The starting design was a 74-residue helical minibinder with no reliably predicted position on its target, helix-loop-helix protein 17 of Caenorhabditis elegans. All structures were computed, and each effect came from comparing predicted interfaces rather than from measurement.

Target sequence: MEKIGIDTAFAEPGVRLSINLRERCRMHDLNEALDDLRAVIPYAHGGSVRKLSKIATLLLAKNHIIMQAKAIEELSILVSQLKRKSENLENLNKSLKPDAN

Starting binder sequence: SNYDFSGMPPEEKEKKLIKTLKEIIKTVAKFIDVILQKVDKLQNGDTGPAGLEAELAALLAEDKDQLEKAAALQ

In silico complex, binder last:
Amino acid sequence: MEKIGIDTAFAEPGVRLSINLRERCRMHDLNEALDDLRAVIPYAHGGSVRKLSKIATLLLAKNHIIMQAKAIEELSILVSQLKRKSENLENLNKSLKPDAN
Amino acid sequence: SNYDFSGMPPEEKEKKLIKTLKEIIKTVAKFIDVILQKVDKLQNGDTGPAGLEAELAALLAEDKDQLEKAAALQ
């Protein structure tokens, strides 16, 4: 049962199993990270077994980040507009009911 | 001048990029949710005093009319 090879370290089953486990852990980690990314992008989350490809996932994630940045910019403008309108209403109420100081 | 990342293996660089994209999307989504809640509060007064809600609604209605007039001038 011994395979003492000149070019390889395949003679020890424990060493070979350790190498295979490390390689499978790397592939598992990469696929898990891809699945985690797929879960947070808004495309076809309907429980379909058909997954986006790696490249499609990365492209949609990039586009989603761009859209998020645009949405933040637009929402920030809207919040500023709403705050100014609220301040104008408060100032108008003071003008209609001035204190007799 | 090289633009490499210190000889990191390609699969490790790809995994780190993927995890970074996920965290950016999640963080920005929480940020957007906070902003949307603030917009909703300012527009509808969903969590504010009742008087503030009515005042904001009146303000938004008047400004909508002014915005429509301004758009018609363009």

In the first variant, changing the binder's Lys22 to Ala and Ile35 to Tyr was predicted to be binding-neutral. Both sites lay in helix 1, but neither design settled onto the target, leaving no contacts to compare. The start remained the working design.

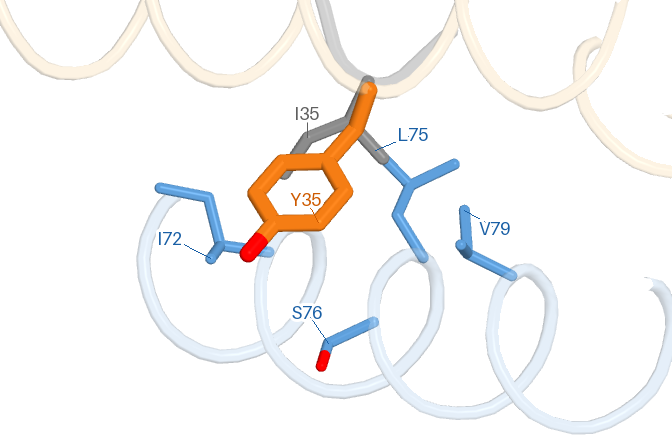
Ile35 to Tyr, with the old side chain gray, the new one orange, and target Ile72, Leu75, Ser76 and Val79 blue. Only one of the repeated predictions is pictured each time, with dashes for its possible hydrogen bonds; the text follows the consensus of the predictions, so the two can differ.

The computed binding call for Val28 to Tyr was a large gain. The binder now took a definite position, with this helix 1 tyrosine against target Ile65, Gln68, Ala69 and Ile72. It probably reached a largely nonpolar patch that valine was too short to cover. This variant became the working design.

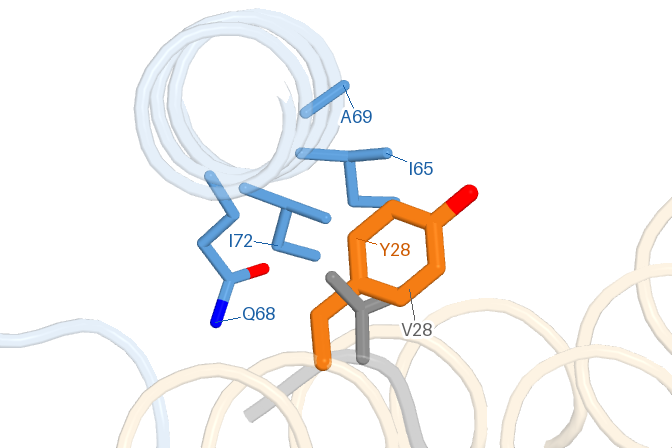
Val28 to Tyr, with target Ile65, Gln68, Ala69 and Ile72.

With Lys15 to Phe and Leu21 to Val, the binder was expected to bind less avidly than the working design. Phe15 kept the contact with target Asp29 and added Leu30 and Ala33, while Val21 still met target Leu37. Elsewhere, binder Lys19, Lys38 and Gln43 lost contacts, suggesting a shifted helix. Neither change was kept.

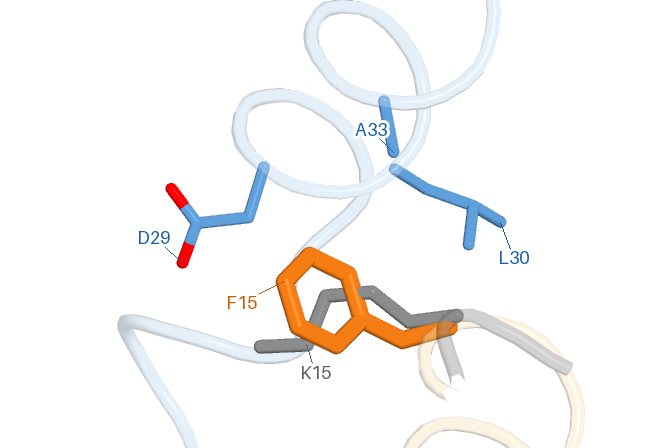
Lys15 to Phe, with target Asp29, Leu30 and Ala33.

The variant pairing Lys15 to Ile with Gly51 to Ala was classed as neutral for predicted affinity. Ile15 touched target Leu30 as well as Asp29, whereas position 51, in binder helix 2, had no lasting target contact before or after. The working design stood.

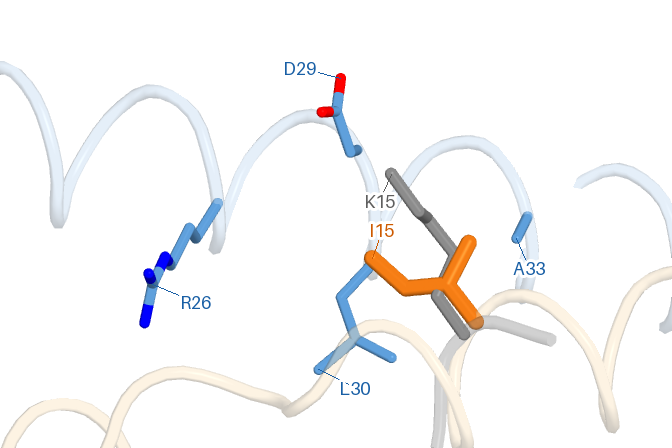
Lys15 to Ile, with target Arg26, Asp29, Leu30 and Ala33.

Against the working design, Glu14 to Met with Ile25 to Leu was predicted to give a poorer binder. Met14 stayed against target Leu30 but lacked the charge for glutamate's salt bridge to target Lys54. Since Leu25 kept all of isoleucine's partners, the lost bridge was a plausible cause, though leucine's different branching could also have mattered. Both changes were dropped.

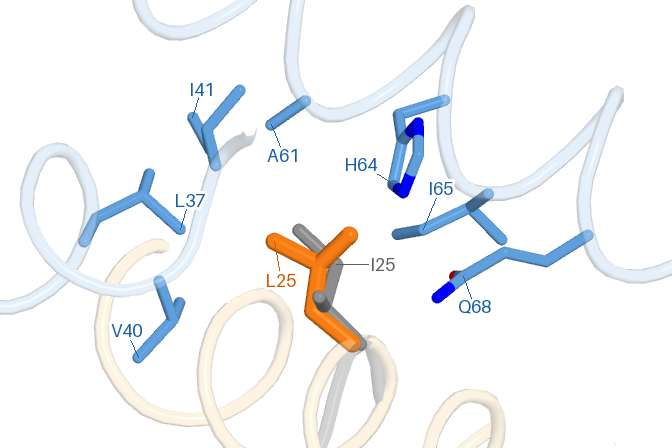
Ile25 to Leu, with target Val40, Ile41, Ala61, His64, Ile65 and Gln68.

As modelled, Ile25 to Gln with Lys38 to Trp likely had little effect on binding. Gln25 lost target Ile41 but hydrogen-bonded to the backbone of target Ala61, perhaps offsetting the cost of placing a polar group among nonpolar ones. Trp38 retained target Val79 and also reached Lys83. The pair was not adopted.

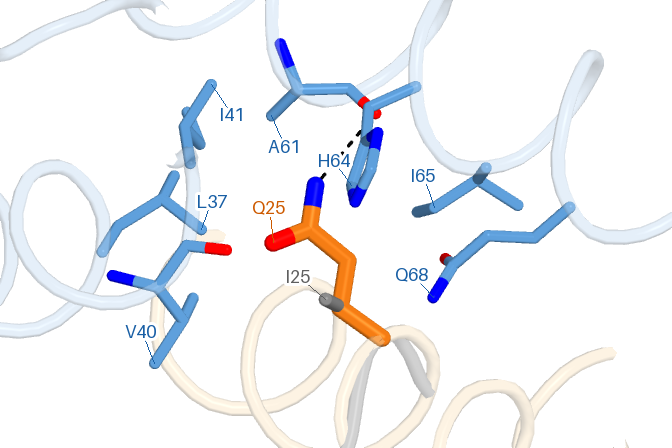
Ile25 to Gln, with target Val40, Ile41, Ala61, His64, Ile65 and Gln68.

Ile35 to Phe with Gln43 to Phe was a large loss for predicted binding. The original residues had rested on target Leu75 and Leu82, respectively; the variant could not be placed reliably and was discarded. One or both rigid rings may have been too bulky to fit between the helices.

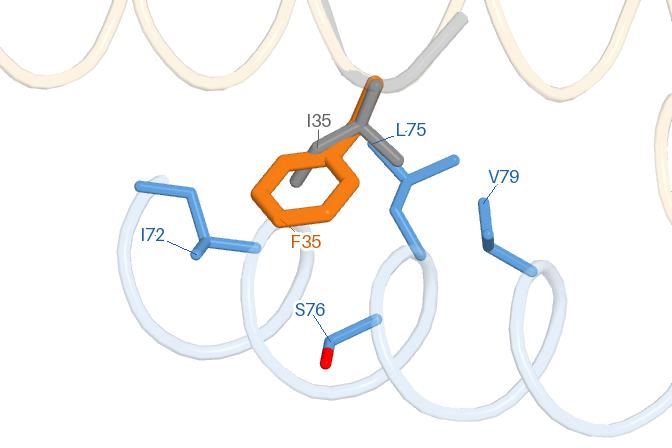
Ile35 to Phe, with target Ile72, Leu75, Ser76 and Val79.

For Glu14 to Ser with Ile25 to Trp, the computed binding call was a large loss, and no dependable arrangement remained. Serine could not reproduce the salt bridge to target Lys54, and tryptophan may have overfilled isoleucine's site among target Val40, Ala61 and Ile65. The effects could not be separated, and neither change was retained.

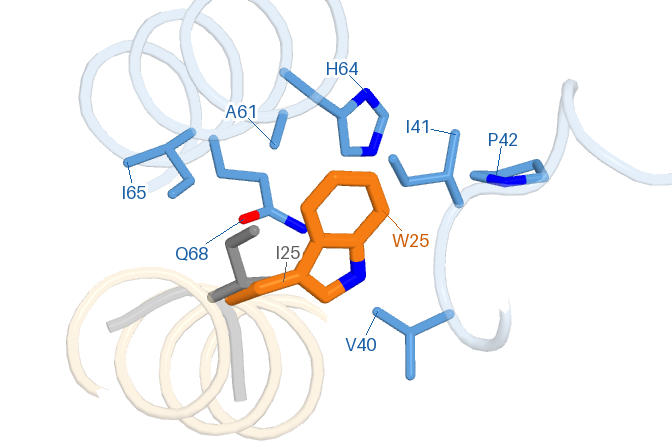
Ile25 to Trp, with target Val40, Ile41, Pro42, Ala61, His64 and Ile65.

The binder with Lys22 to Ala and Val39 to Ile was expected to bind more avidly than the working design. Ala22 kept target Leu37 but gave up Asp36 and Val40. Where Val39 had touched only target Leu78, Ile39 also met Leu75, Val79 and Leu82. Its extra carbon plausibly filled out this hydrophobic surface, although neither change was tested alone. Both entered the working design.

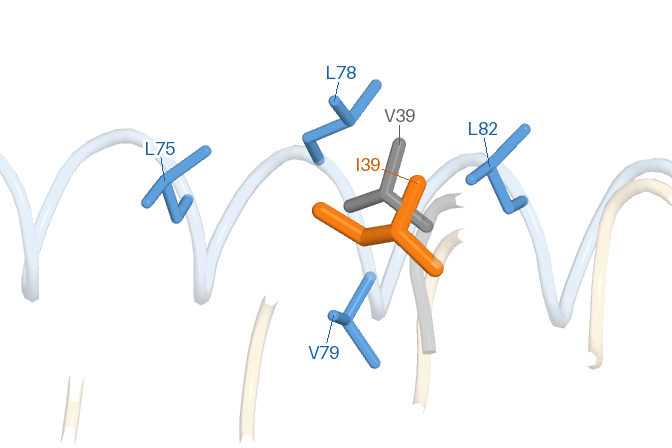
Val39 to Ile, with target Leu75, Leu78, Val79 and Leu82.

The variant combining Lys38 to Trp and Gln43 to Ile was classed as neutral for predicted affinity. Trp38 kept target Val79 and replaced a close approach of like charges with packing against target Lys83, but Ile43 only grazed target Leu82, where glutamine had rested. These effects may have cancelled, and the working design stood.

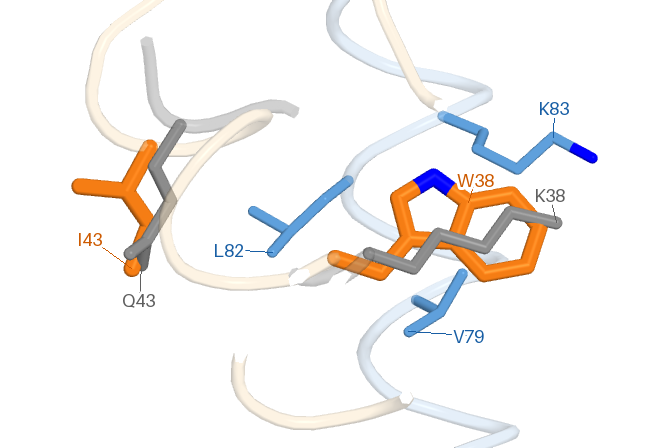
Lys38 to Trp and Gln43 to Ile, with target Val79, Leu82 and Lys83.

Ile25 to Asn was predicted to leave binding essentially unchanged. Asparagine lost target Ala61 and His64 but preserved the contacts with Val40 and Ile65 and the backbone hydrogen bond to Gln68. The site therefore seemed not to require a hydrophobic side chain. Isoleucine was retained.

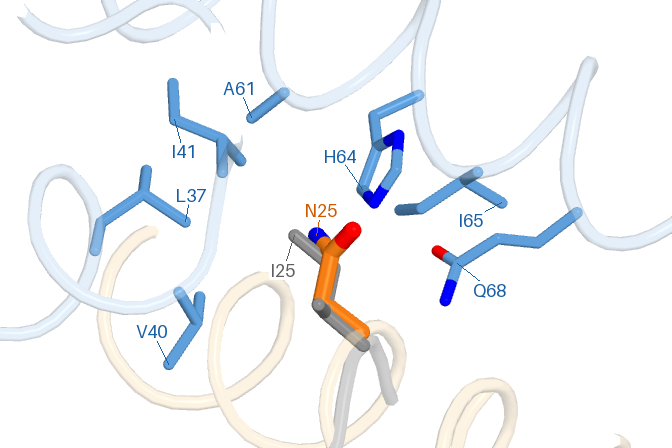
Ile25 to Asn, with target Val40, Ala61, His64, Ile65 and Gln68.

According to the prediction, Tyr28 to Trp with Lys38 to Glu likely diminished binding. Trp28 had the same partners as tyrosine, and Glu38 removed the like-charge pairing with target Lys83. However, binder Ile24 lost target Ile65 and binder Ile25 lost target Ala61, so the larger ring may have disturbed its neighbours. The pair was set aside.

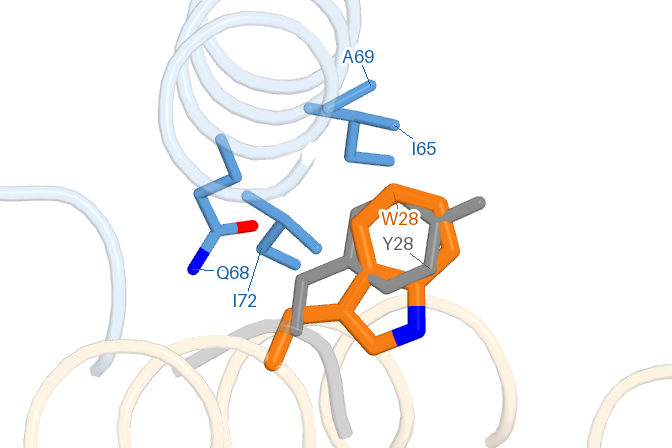
Tyr28 to Trp, with target Ile65, Gln68, Ala69 and Ile72.

Ile25 to Arg with Lys26 to Ile was a large loss for modelled binding. Both original residues had touched target Val40, and the variant had no trustworthy placement. A long, charged arginine was probably hard to accommodate in isoleucine's largely nonpolar site, though the neighbouring change could have contributed. Neither was kept.

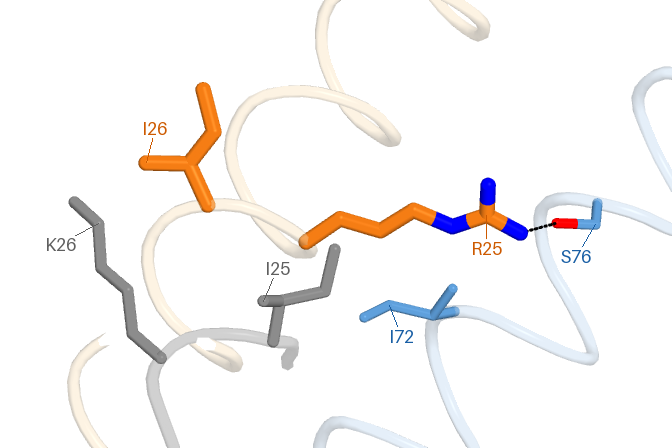
Ile25 to Arg and Lys26 to Ile, with the old binder laid onto the new pose beside target Ile72 and Ser76.

The computed binding call for Glu11 to Trp was no appreciable change. A salt bridge to target Arg26 gave way to packing against the same residue. Arginine can pair with either a carboxylate or an aromatic ring, which may explain the even exchange. Glu11 stayed.

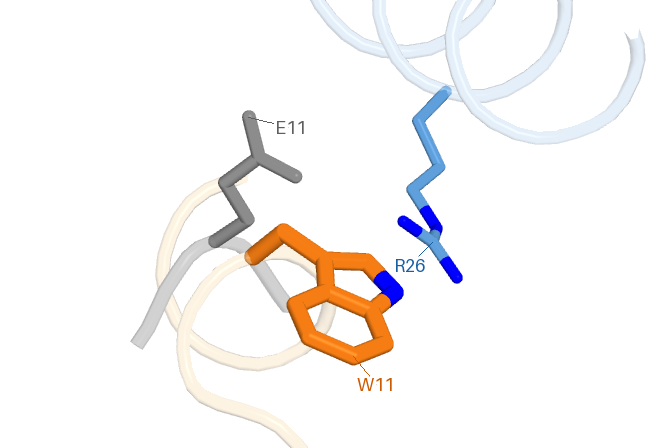
Glu11 to Trp, with target Arg26.

With Lys15 to Ile and Tyr28 to Lys, the binder was expected to bind slightly more avidly than the working design. Ile15 added target Leu30 to Asp29. Lys28 lost target Ala69 but still lay along Ile65, Gln68 and Ile72, presumably through its long hydrocarbon stem. Ile15 had earlier appeared in a neutral variant, so the source of this small gain was unclear. Both changes were carried forward.

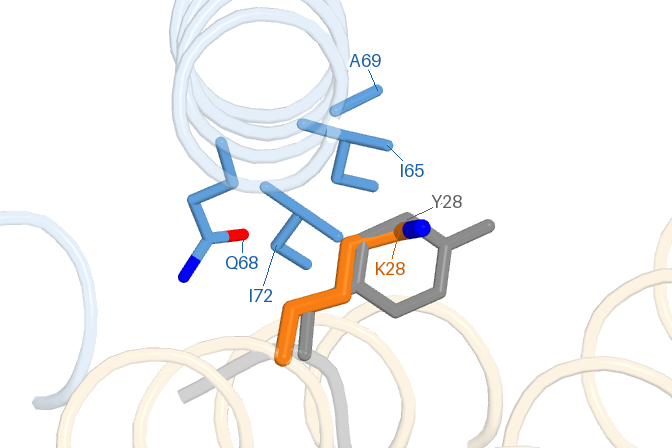
Tyr28 to Lys, with target Ile65, Gln68, Ala69 and Ile72.

The variant with Ile15 to Phe and Ala22 to Ser was classed as neutral for predicted affinity. Phe15 extended to target Ala33, and Ser22 exchanged packing on target Leu37 for a hydrogen bond to its backbone, while binder Glu11 lost its packing on target Arg26. The working design was unchanged.

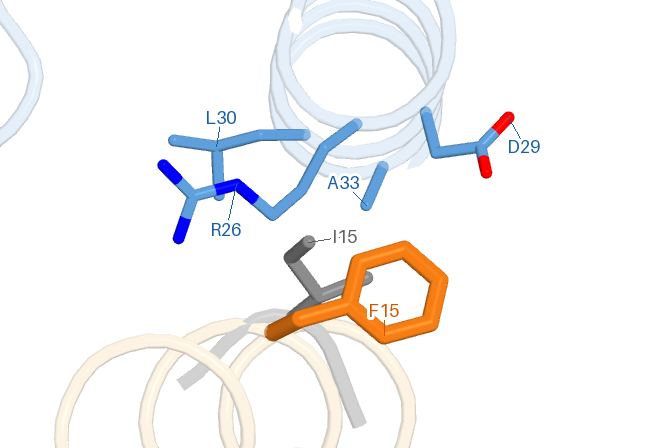
Ile15 to Phe, with target Arg26, Asp29, Leu30 and Ala33.

Against the working design, Lys19 to Met was predicted to give an equivalent binder. Lysine had leaned on target Ala33, which methionine only brushed, while binder Leu21 and Ile35 picked up target Ile65 and Ile72, respectively. Position 19 appeared tolerant, and lysine stayed.

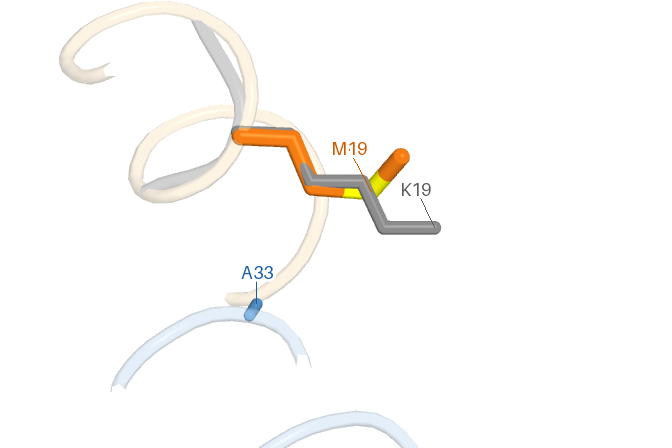
Lys19 to Met, with target Ala33.

As modelled, Ile25 to Leu with Lys28 to Leu likely diminished binding greatly. Both leucines kept their predecessors' packing partners, but the backbone hydrogen bond from position 25 to target Gln68 disappeared. Binder Lys38 also left target Val79, and the binder's amino-terminal segment made new contacts, suggesting that the binder had shifted. The variant was discarded.

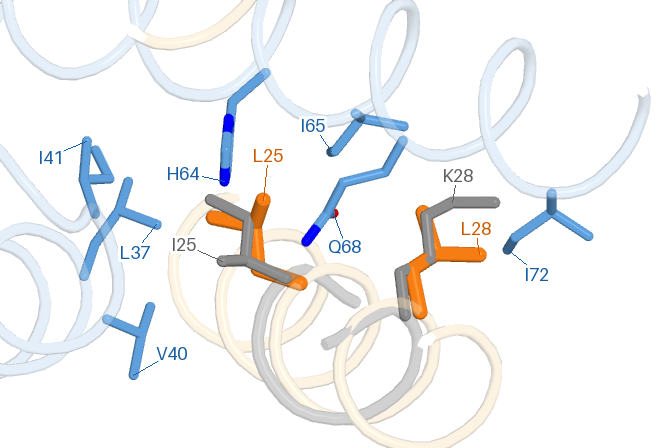
Ile25 to Leu and Lys28 to Leu, with target Val40, His64, Ile65, Gln68 and Ile72.

The best design overall carried Lys15 to Ile, Lys22 to Ala, Val28 to Lys and Val39 to Ile. It had a confidently modelled interface and was predicted to bind far better than the start.

Final binder sequence: SNYDFSGMPPEEKEIKLIKTLAEIIKTKAKFIDVILQKIDKLQNGDTGPAGLEAELAALLAEDKDQLEKAAALQ

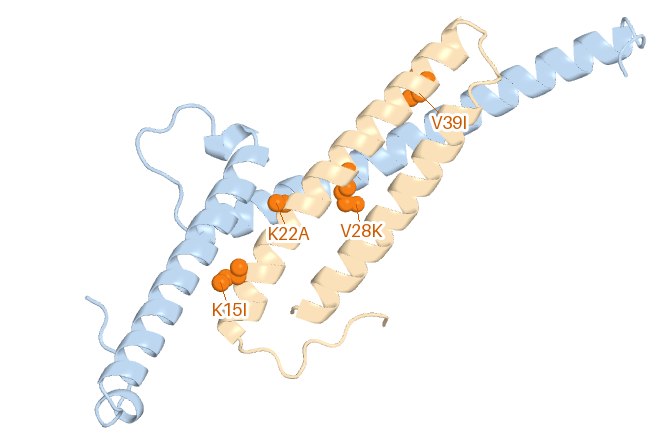
The final complex, with the target pale blue, the binder pale orange, and side chains that differ from the start as orange spheres.

For this target, the predictions favored one long binder helix presenting a mostly hydrophobic face. Binder Ile18, Leu21 and Ala22 covered target Leu37, and binder Phe31, Ile32, Ile35, Leu36, Ile39 and Leu42 followed the target helix from Ile72 to Lys83. Position 28 did best with a far-reaching side chain, tyrosine or lysine, across target Ile65, Gln68 and Ile72. Isoleucine was favored over valine at 39, at least alongside Ala22. Salt bridges joined binder Glu14 to target Lys54 and binder Glu53 to target Lys83, while binder positions 11, 15 and 19 tolerated nonpolar replacements with little predicted reward.

Binder position 25 accepted isoleucine, asparagine or glutamine, each preserving the backbone hydrogen bond to target Gln68, whereas every variant with leucine, tryptophan or arginine there fared worse. The predictions also disfavored variants that removed Glu14, shortened Leu21, put tryptophan or leucine at 28, or placed phenylalanines at 35 and 43, although each of these cautions rested on paired changes.